# Shaping a minibinder for a phage tail assembly protein

An arginine sits near the start of a short helix in a phage tail assembly protein from Pseudomonadota, one turn before a phenylalanine. That stretch of sequence offers charged, polar and aromatic side chains in quick succession. Here the protein, or possibly a single domain of it, is the target for a helical minibinder of 82 residues.

The target sequence: MAETATQKPGVLKEVKLPSGAQAIFYRRKGVALINAQRKAGGDSSRVAFALLSEIVEVDGKPCLMEDFDEMDLFDVMRLSEELGELGKSGQTPKP

The starting binder: SRKEELIREASAIMYKALMKRTGGDEALARRDLARVREVFREASEEDLEEKVRRLKKAEGKGENQVLEELMDFVASRKAAAQ

In silico complex, binder last:
């Protein structure tokens, strides 16, 4: 019985959030970073949420920046932690 | 102590944002605040001074900006933790 637990093309990883929802982090090209920086308007503190909105889908749905207003705080904190880990591994180059 | 004062200031700003986020549910806002305070306690006094300054600025822009500042803080600390 073959198990295909390895990542598919275009998917970096899947994360089960504390609420039970599933988050999928997609491999994006540099244009995603450029788009995130434009959404952030030069404010580095907003780049994290802007980048999450470019990279992550939750339960198969894209996340807009305003969706975090209605999301469970513990889920949003988990997404932020996972994004930080990707930055450490060099998955998303920083300027 | 100075660190406790900074945590109280940061907590007051966060509590207002959490109360709006929870629709006025005090019990839930206080539970969420307790988790946020753990994050502040792990930070250095120097980092907290800067974070309080940023939170005060974000508060003037709206509660969504306050939450963005918290999540940026969380992401940055995790990246530096090892």
């Amino acid at each position: 019985m073959a198990e295909t637990a390895t990542q598919k093309p275009g998917v970096l990883k899947e994360v089960k959030l504390p609420s039970g929802a599933q988050a999928i982090f997609y491999r994006r090209k540099g244009v995603a970073l450029i788009n995130a920086q434009r959404k952030a308007g030069g404010d580095s503190s907003r780049v994290a949420f802007a980048l999450l909105s470019e990279i992550v889908e939750v339960d198969g749905k894209p996340c807009l920046m305003e969706d975090f207003d209605e999301m469970d705080l513990f889920d949003v904190m988990r997404l932020s932690e996972e994004l930080g880990e990707l930055g450490k591994s060099g998955q998303t180059p920083k300027p | 102590s100075r660190k406790e004062e900074l945590i109280r200031e940061a907590s007051a700003i966060m509590y207002k944002a959490l109360m709006k986020r929870t629709g006025g549910d005090e019990a839930l806002a206080r539970r969420d605040l307790a988790r946020v305070r753990e994050v502040f306690r792990e930070a250095s006094e120097e980092d907290l001074e800067e974070k309080v300054r940023r939170l005060k600025k974000a508060e003037g822009k709206g509660e969504n900006q306050v939450l963005e500042e918290l999540m940026d803080f969380v992401a940055s600390r995790k990246a530096a933790a090892q």

Every structure and every effect on binding described below is computed, and none is measured. Each design makes one or two swaps in the parent sequence, meaning the best binder found up to that point, and is compared with it. Swapped residues always belong to the binder.

## Helix 4 and its neighbors

Think of Asp32 to Glu with Leu67 to Ser as a predicted downgrade to binding. The first swap lengthens an acidic side chain in helix 2, and the second trades a hydrophobic one in helix 4 for a small polar one. Neither this design nor the starting binder can be placed reliably on the target, so contacts offer no explanation. The starting binder remains the parent.

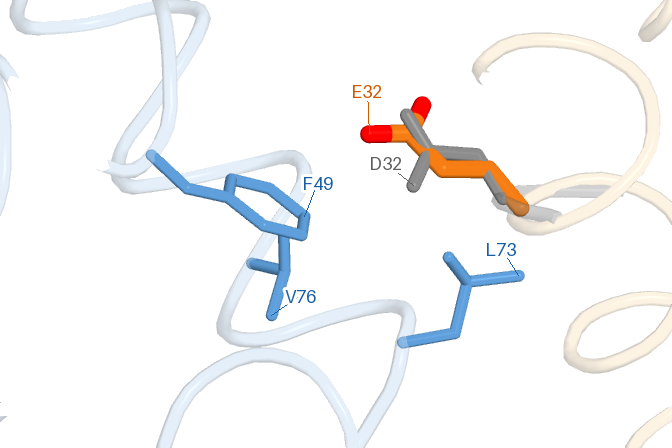
Asp32 to Glu, with the old binder overlaid on the new pose, showing the old side chain in gray, the new one in orange and target Phe49, Leu73 and Val76 in blue. Each close-up shows one of several predicted models, with close polar atoms joined by dashes; some don't hold up in repeat predictions, and the text doesn't count them.

When Arg21 to Gln and Met71 to Ala are introduced into the parent sequence, predicted binding is weakened. Helix 1 loses a positive charge and helix 4 a long, flexible hydrophobic side chain. The binder's position is again uncertain before and after, and both swaps are dropped.

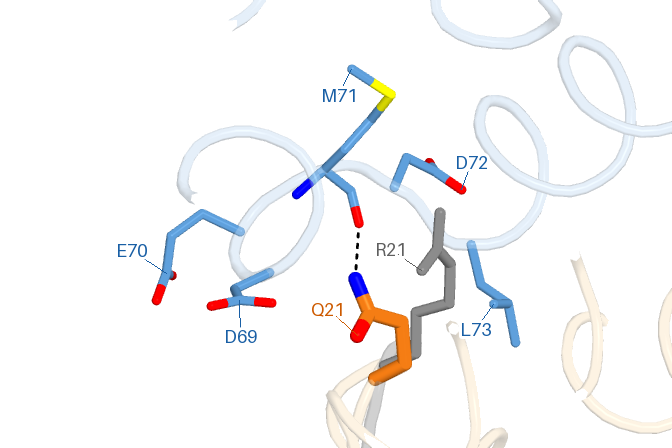
Arg21 to Gln, with the old binder overlaid on the new pose, beside target residues Asp69 through Leu73.

Gln65 to Arg makes predicted binding much stronger. The binder now has a well-defined place on the target, with Arg65 in helix 4 forming a salt bridge to the target's loop residue Asp43. It also lies against target Arg46, despite their like charges. Arginines can stack their flat guanidinium groups, especially with an acid nearby, and the new charge pair plausibly helps fix the binder's position. This design becomes the parent.

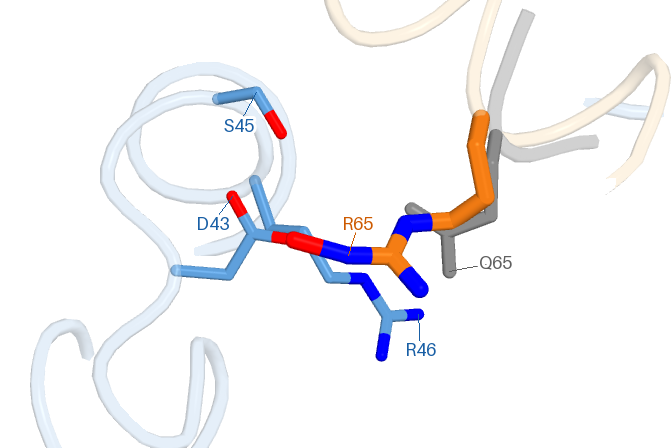
Gln65 to Arg beside target Asp43, Ser45 and Arg46.

For Ala79 to Arg, the verdict is probably a neutral change in predicted binding. Near the end of helix 4, the alanine rests on target Gly84, and the arginine reaches Gly87 as well. Its charge finds no partner, which may be why the extra reach brings so little. Ala79 stays.

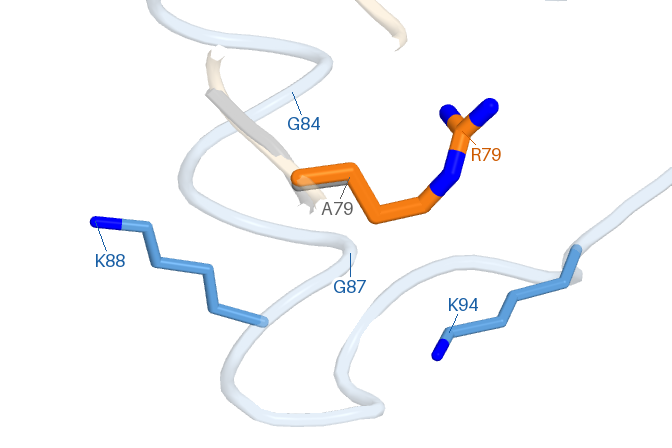
Ala79 to Arg near target Gly84, Gly87 and Lys88.

## The hydrophobic patch and its rim

The model suggests that Arg21 to Glu with Met71 to Leu leaves affinity far lower than before. In the parent, Arg21 hydrogen-bonds to the backbone of the target's Phe68 and Met71. The binder's own Met71 nestles among target Phe49, Leu73, Val76, Met77 and Ser80. After the swaps, no dependable arrangement remains. Either the reversed charge or the branched leucine could be responsible, and neither is kept.

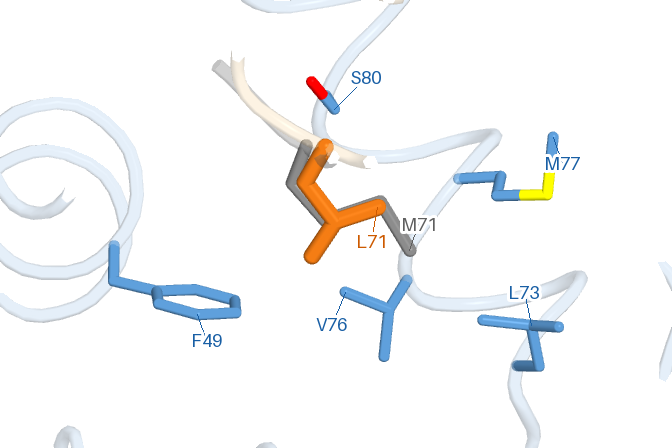
Met71 to Leu among target Phe49, Leu73, Val76, Met77 and Ser80.

Think of Glu50 to Lys with Glu68 to Ile as a large downgrade in predicted binding. Glu50, in helix 3, has no lasting contact with the target. Glu68, in helix 4, lies against target Arg46 and Phe49 and forms a salt bridge with the arginine. The new design has no clear docking position. Suspicion falls on position 68, where isoleucine offers Arg46 nothing polar, although a paired swap cannot prove it. The parent is unchanged.

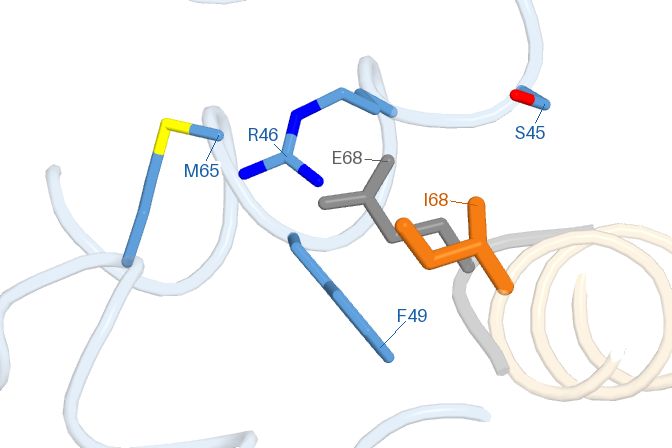
Glu68 to Ile beside target Ser45, Arg46 and Phe49.

When Asn64 to Glu is introduced, computed binding is essentially unchanged. The asparagine, in helix 4, hydrogen-bonds to target Asp69, whereas the glutamate only grazes that fellow acid. Farther along the helix, Ala79 gains a backbone hydrogen bond with target Gly84, which may offset the loss. Asn64 is retained.

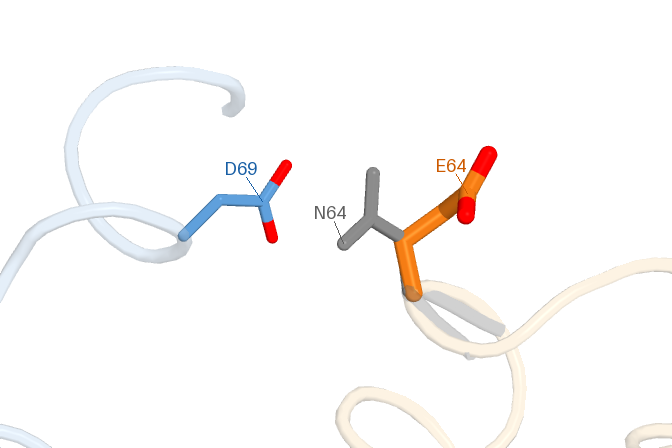
Asn64 to Glu beside target Asp69.

Arg54 to Glu with Arg65 to Asn makes predicted binding weaker. Arg54, in helix 3, only brushes target Ser44 and Ser45, and the glutamate loses even that. Asn65 still hydrogen-bonds to target Asp43, but the salt bridge and the packing against Arg46 are gone. Elsewhere, binder Arg21 gains a bond to the backbone of target Asp69, binder Glu68 comes unfavorably close to that same acid, and binder Asp72 leaves target Ser45. The result fits a preference for arginine at position 65, though both swaps may contribute. Both arginines stay.

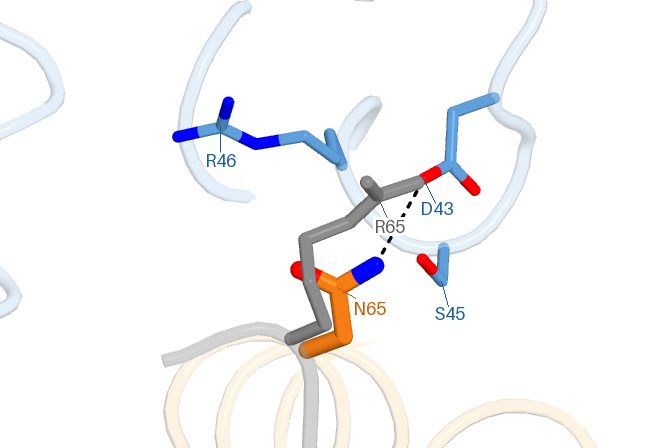
Arg65 to Asn beside target Asp43, Ser45 and Arg46.

With Val36 to Asn and Ala81 to Lys, the prediction is probably a much worse binder. Val36, in helix 2, lightly touches target Leu73, and Ala81, in the binder's tail, makes a backbone hydrogen bond to target Lys88. The altered binder cannot be positioned with confidence. A polar group beside a leucine and a lysine beside another lysine are both plausible costs, but these modest contacts do not fully explain so large a fall. The design is set aside.

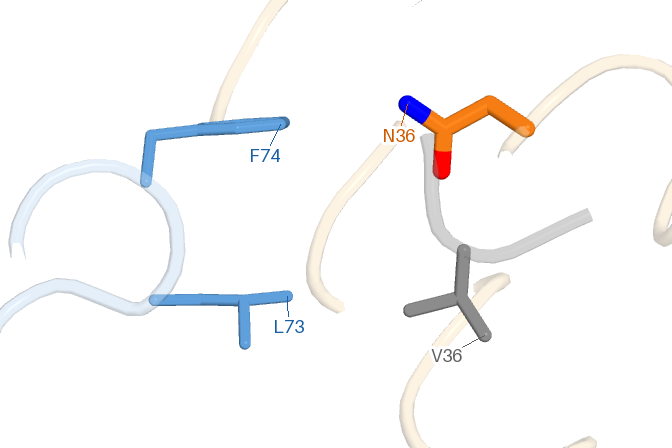
Val36 to Asn near target Leu73 and Phe74.

## Along the target's Asp69 to Gly84 stretch

The model suggests that Lys78 to Ala leaves affinity far higher than before. Both side chains pack against target Glu81 and Gly84, and the lysine forms no salt bridge with the glutamate. Alanine favors helix formation and needs little room, so it may let helix 4 settle more closely over the glycine. Binder Arg21 also gains a hydrogen bond to the backbone of target Asp69, though the contacts alone hardly account for the size of the gain. The parent now carries Arg65 and Ala78.

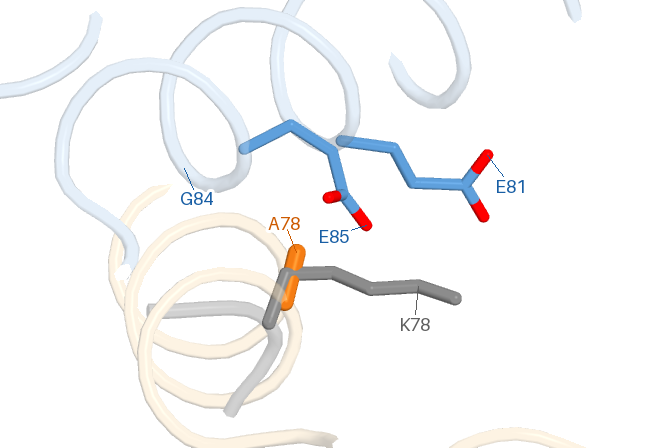
Lys78 to Ala beside target Glu81, Gly84 and Glu85.

Think of Arg21 to Glu, this time alone, as a severe downgrade in predicted binding. The arginine hydrogen-bonds to the backbone of target Phe68, Asp69 and Met71 and rests on Leu73. With glutamate there, the binder loses its defined position. Arginine can donate hydrogen bonds to the carbonyls exposed where a target helix ends, whereas glutamate cannot, and it brings negative charge to an already acidic stretch. This swap could by itself explain the earlier result with Leu71, so leucine's own effect remains unknown. Arg21 stays.

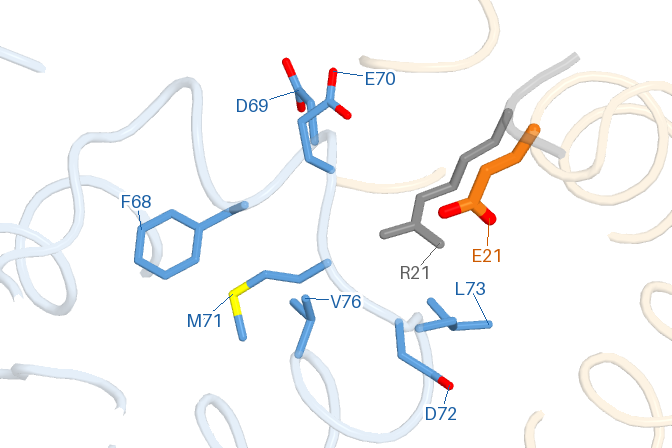
Arg21 to Glu beside target Phe68, Asp69, Met71 and Leu73.

When Arg31 to His and Met71 to Val are introduced, modelled binding is weakened. In helix 2, histidine keeps the arginine's contact with target Phe74 but loses its salt bridge to target Asp72. Valine touches only target Ala48 and Phe49, giving up the methionine's reach to Leu73, Val76, Met77 and Ser80. Binder Val36 and Leu70 pick up contact with target Met77, while binder Glu69 leaves target Ser45. The lost charge pair and the underfilled patch probably outweigh the new packing, and the parent stands.

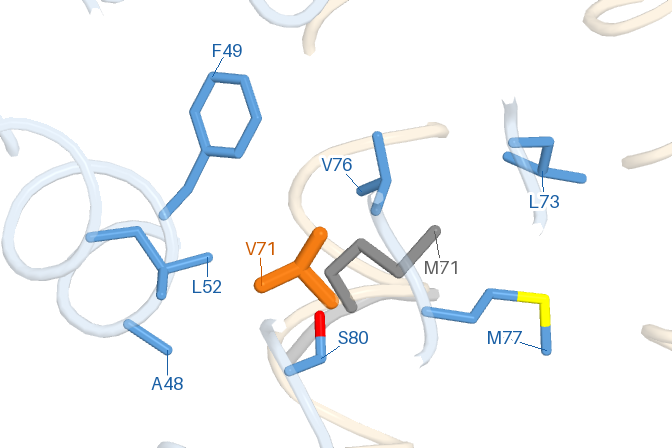
Met71 to Val among target Ala48, Phe49, Leu73, Val76, Met77 and Ser80.

Arg35 to Lys with Met71 to Trp makes predicted binding much weaker. Arg35, in helix 2, lies across target Phe74 and Met77 and forms a salt bridge with Glu81. Lysine keeps the charge but lacks the flat guanidinium group, and the rigid rings of tryptophan may be too bulky for the space methionine fills. No trustworthy complex emerges to distinguish these explanations. Neither swap is carried forward.

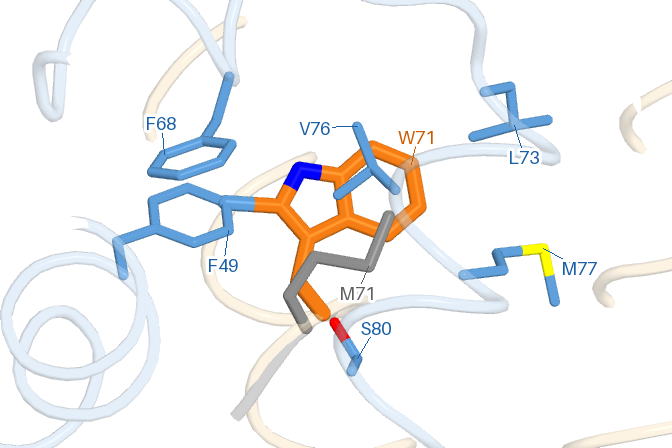
Met71 to Trp among target Phe49, Leu73, Val76, Met77 and Ser80.

## The polar side of the interface

For Glu69 to Ala with Asp72 to Asn, the prediction is probably a better binder. Both positions lie in helix 4 and face target Ser45. Alanine gives up the glutamate's hydrogen bond and keeps only slight contact. Asn72, however, goes beyond the aspartate's simple packing, hydrogen-bonding to the backbone of target Ser44 and Ala48. An amide can donate hydrogen bonds where a carboxylate cannot, and removing the acids may also ease the approach to target Asp43.

Elsewhere, binder Lys61 gains a salt bridge to that aspartate, and binder Val74 and Ala75 meet target Met77 and Pro95, respectively, while binder Leu18 loses touch with target Leu73. The credit belongs to the two swaps together, and both enter the parent.

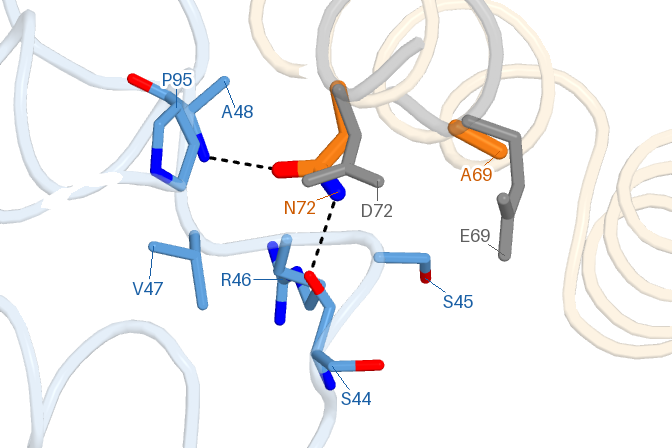
Asp72 to Asn and Glu69 to Ala beside target Ser44, Ser45, Arg46 and Ala48.

The model suggests that Arg35 to Asn with Asn64 to Asp leaves affinity far lower than before, and the binder's placement becomes uncertain. Asparagine is uncharged and probably too short to repeat the arginine's contacts with target Phe74, Met77 and Glu81. Asp64 puts an acid where the parent rests on target Asp69. Since glutamate was tolerated at position 64, the loss of Arg35 is the likelier cause, though it is not isolated. The parent is kept.

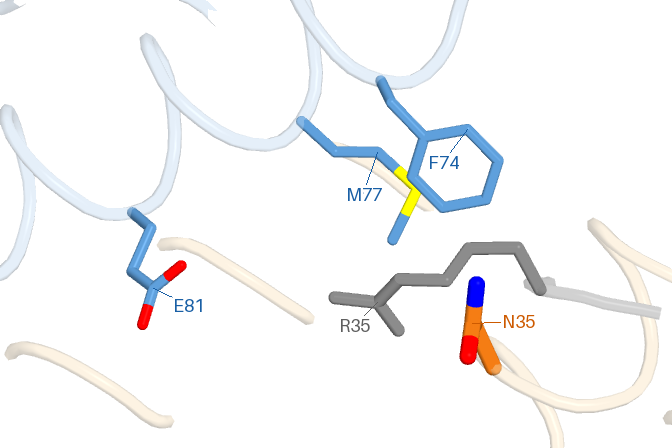
Arg35 to Asn beside target Phe74, Met77 and Glu81.

Think of Glu68 to Ile, now without a companion swap, as a large predicted downgrade. The glutamate's salt bridge to target Arg46 and its packing on Arg46 and Phe49 give way to an unresolved complex. Isoleucine might seem a good neighbor for phenylalanine, but it cannot hydrogen-bond to the arginine, and its branched shape may crowd the site. It is discarded again.

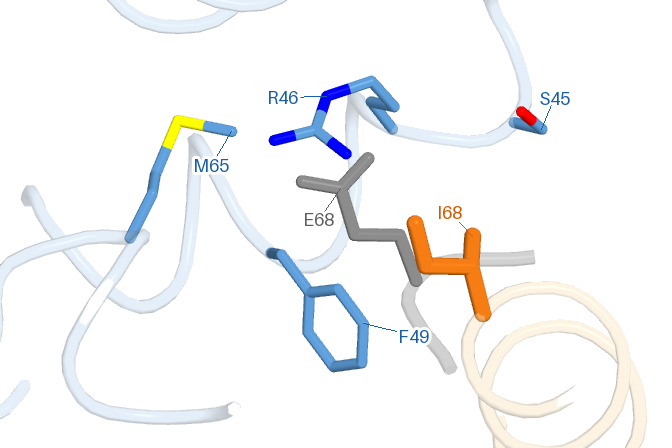
Glu68 to Ile near target Ser45, Arg46 and Phe49.

When Lys51 to Gln and Glu68 to Ser are introduced, predicted binding is improved. Position 51, in helix 3, makes no consistent target contact with either side chain. Ser68 gives up the salt bridge but hydrogen-bonds to target Arg46 and the backbone of Ser45, while still packing on Arg46 and Phe49. Taken with the isoleucine result, this suggests that the position needs a hydrogen-bonding group more than a negative charge, although Gln51 may share in the gain.

The surrounding contacts shift too. Binder Leu67 meets target Asp69, and Asn72 trades its packing on target Ala48 for a bond to the Ser45 backbone. Binder Arg21 and Arg54 lose their hydrogen bonds to target Phe68 and Ser44, respectively. Both swaps are kept.

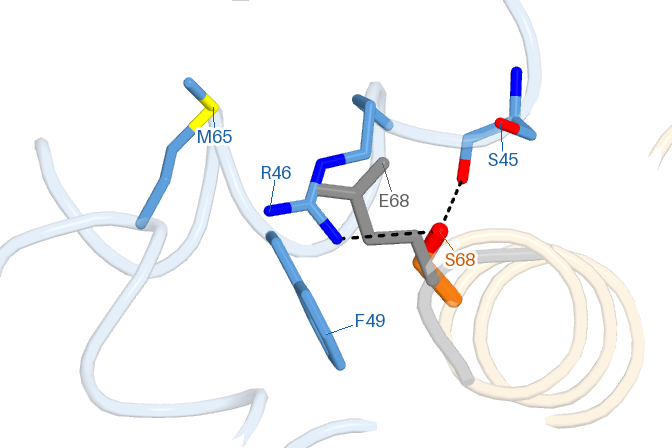
Glu68 to Ser beside target Ser45, Arg46 and Phe49.

## The assembled interface

This last design is the best overall, with a confidently modelled interface and far stronger predicted binding than the starting binder. It carries Lys51 to Gln, Gln65 to Arg, Glu68 to Ser, Glu69 to Ala, Asp72 to Asn and Lys78 to Ala.

The final binder: SRKEELIREASAIMYKALMKRTGGDEALARRDLARVREVFREASEEDLEEQVRRLKKAEGKGENRVLSALMNFVASRAAAAQ

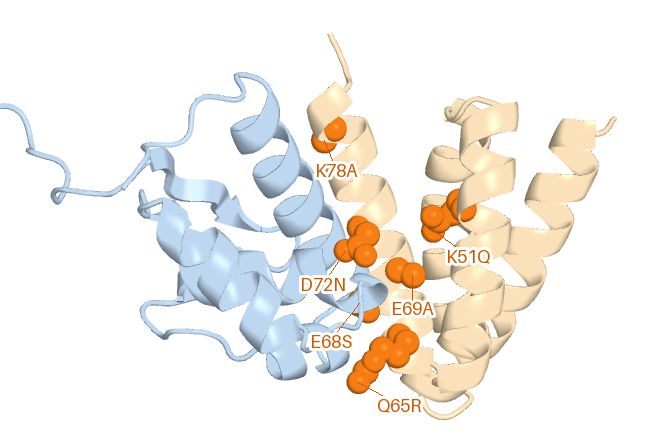
The whole final complex, with the target in pale blue, the binder in pale orange and the side chains that differ from the start as orange spheres.

## What the target wants from a binder

The predictions favor a binder that lays helix 4 across the target's hydrophobic patch. At its center, binder Met71 spans target Phe49, Leu73, Val76, Met77 and Ser80, with binder Leu67 and Val74 packing on either side. Every design that replaces the methionine fares worse, although each also carries a second swap.

Around that center, the predictions favor arginines. Binder Arg65 pairs with target Asp43, assisted by Lys61, and binder Arg21 bonds to the target backbone at Asp69 and Met71. Binder Arg31 and Arg35 lie on target Phe74 and pair with the target's Asp72 and Glu81, respectively, though neither is tested alone. Facing target Ser44 through Ala48, the favored side chains are compact, neutral hydrogen bonders, Ser68 and Asn72, with a small Ala69 alongside. Opposite target Gly84, alanine suits binder position 78, and a longer side chain at 79 adds no clear benefit.

The clearest things to avoid, by these predictions, are an acid at binder position 21 and a branched hydrophobic side chain at 68. With less certainty, they also argue against shrinking or enlarging Met71 and against giving up the arginines at 31, 35 and 65.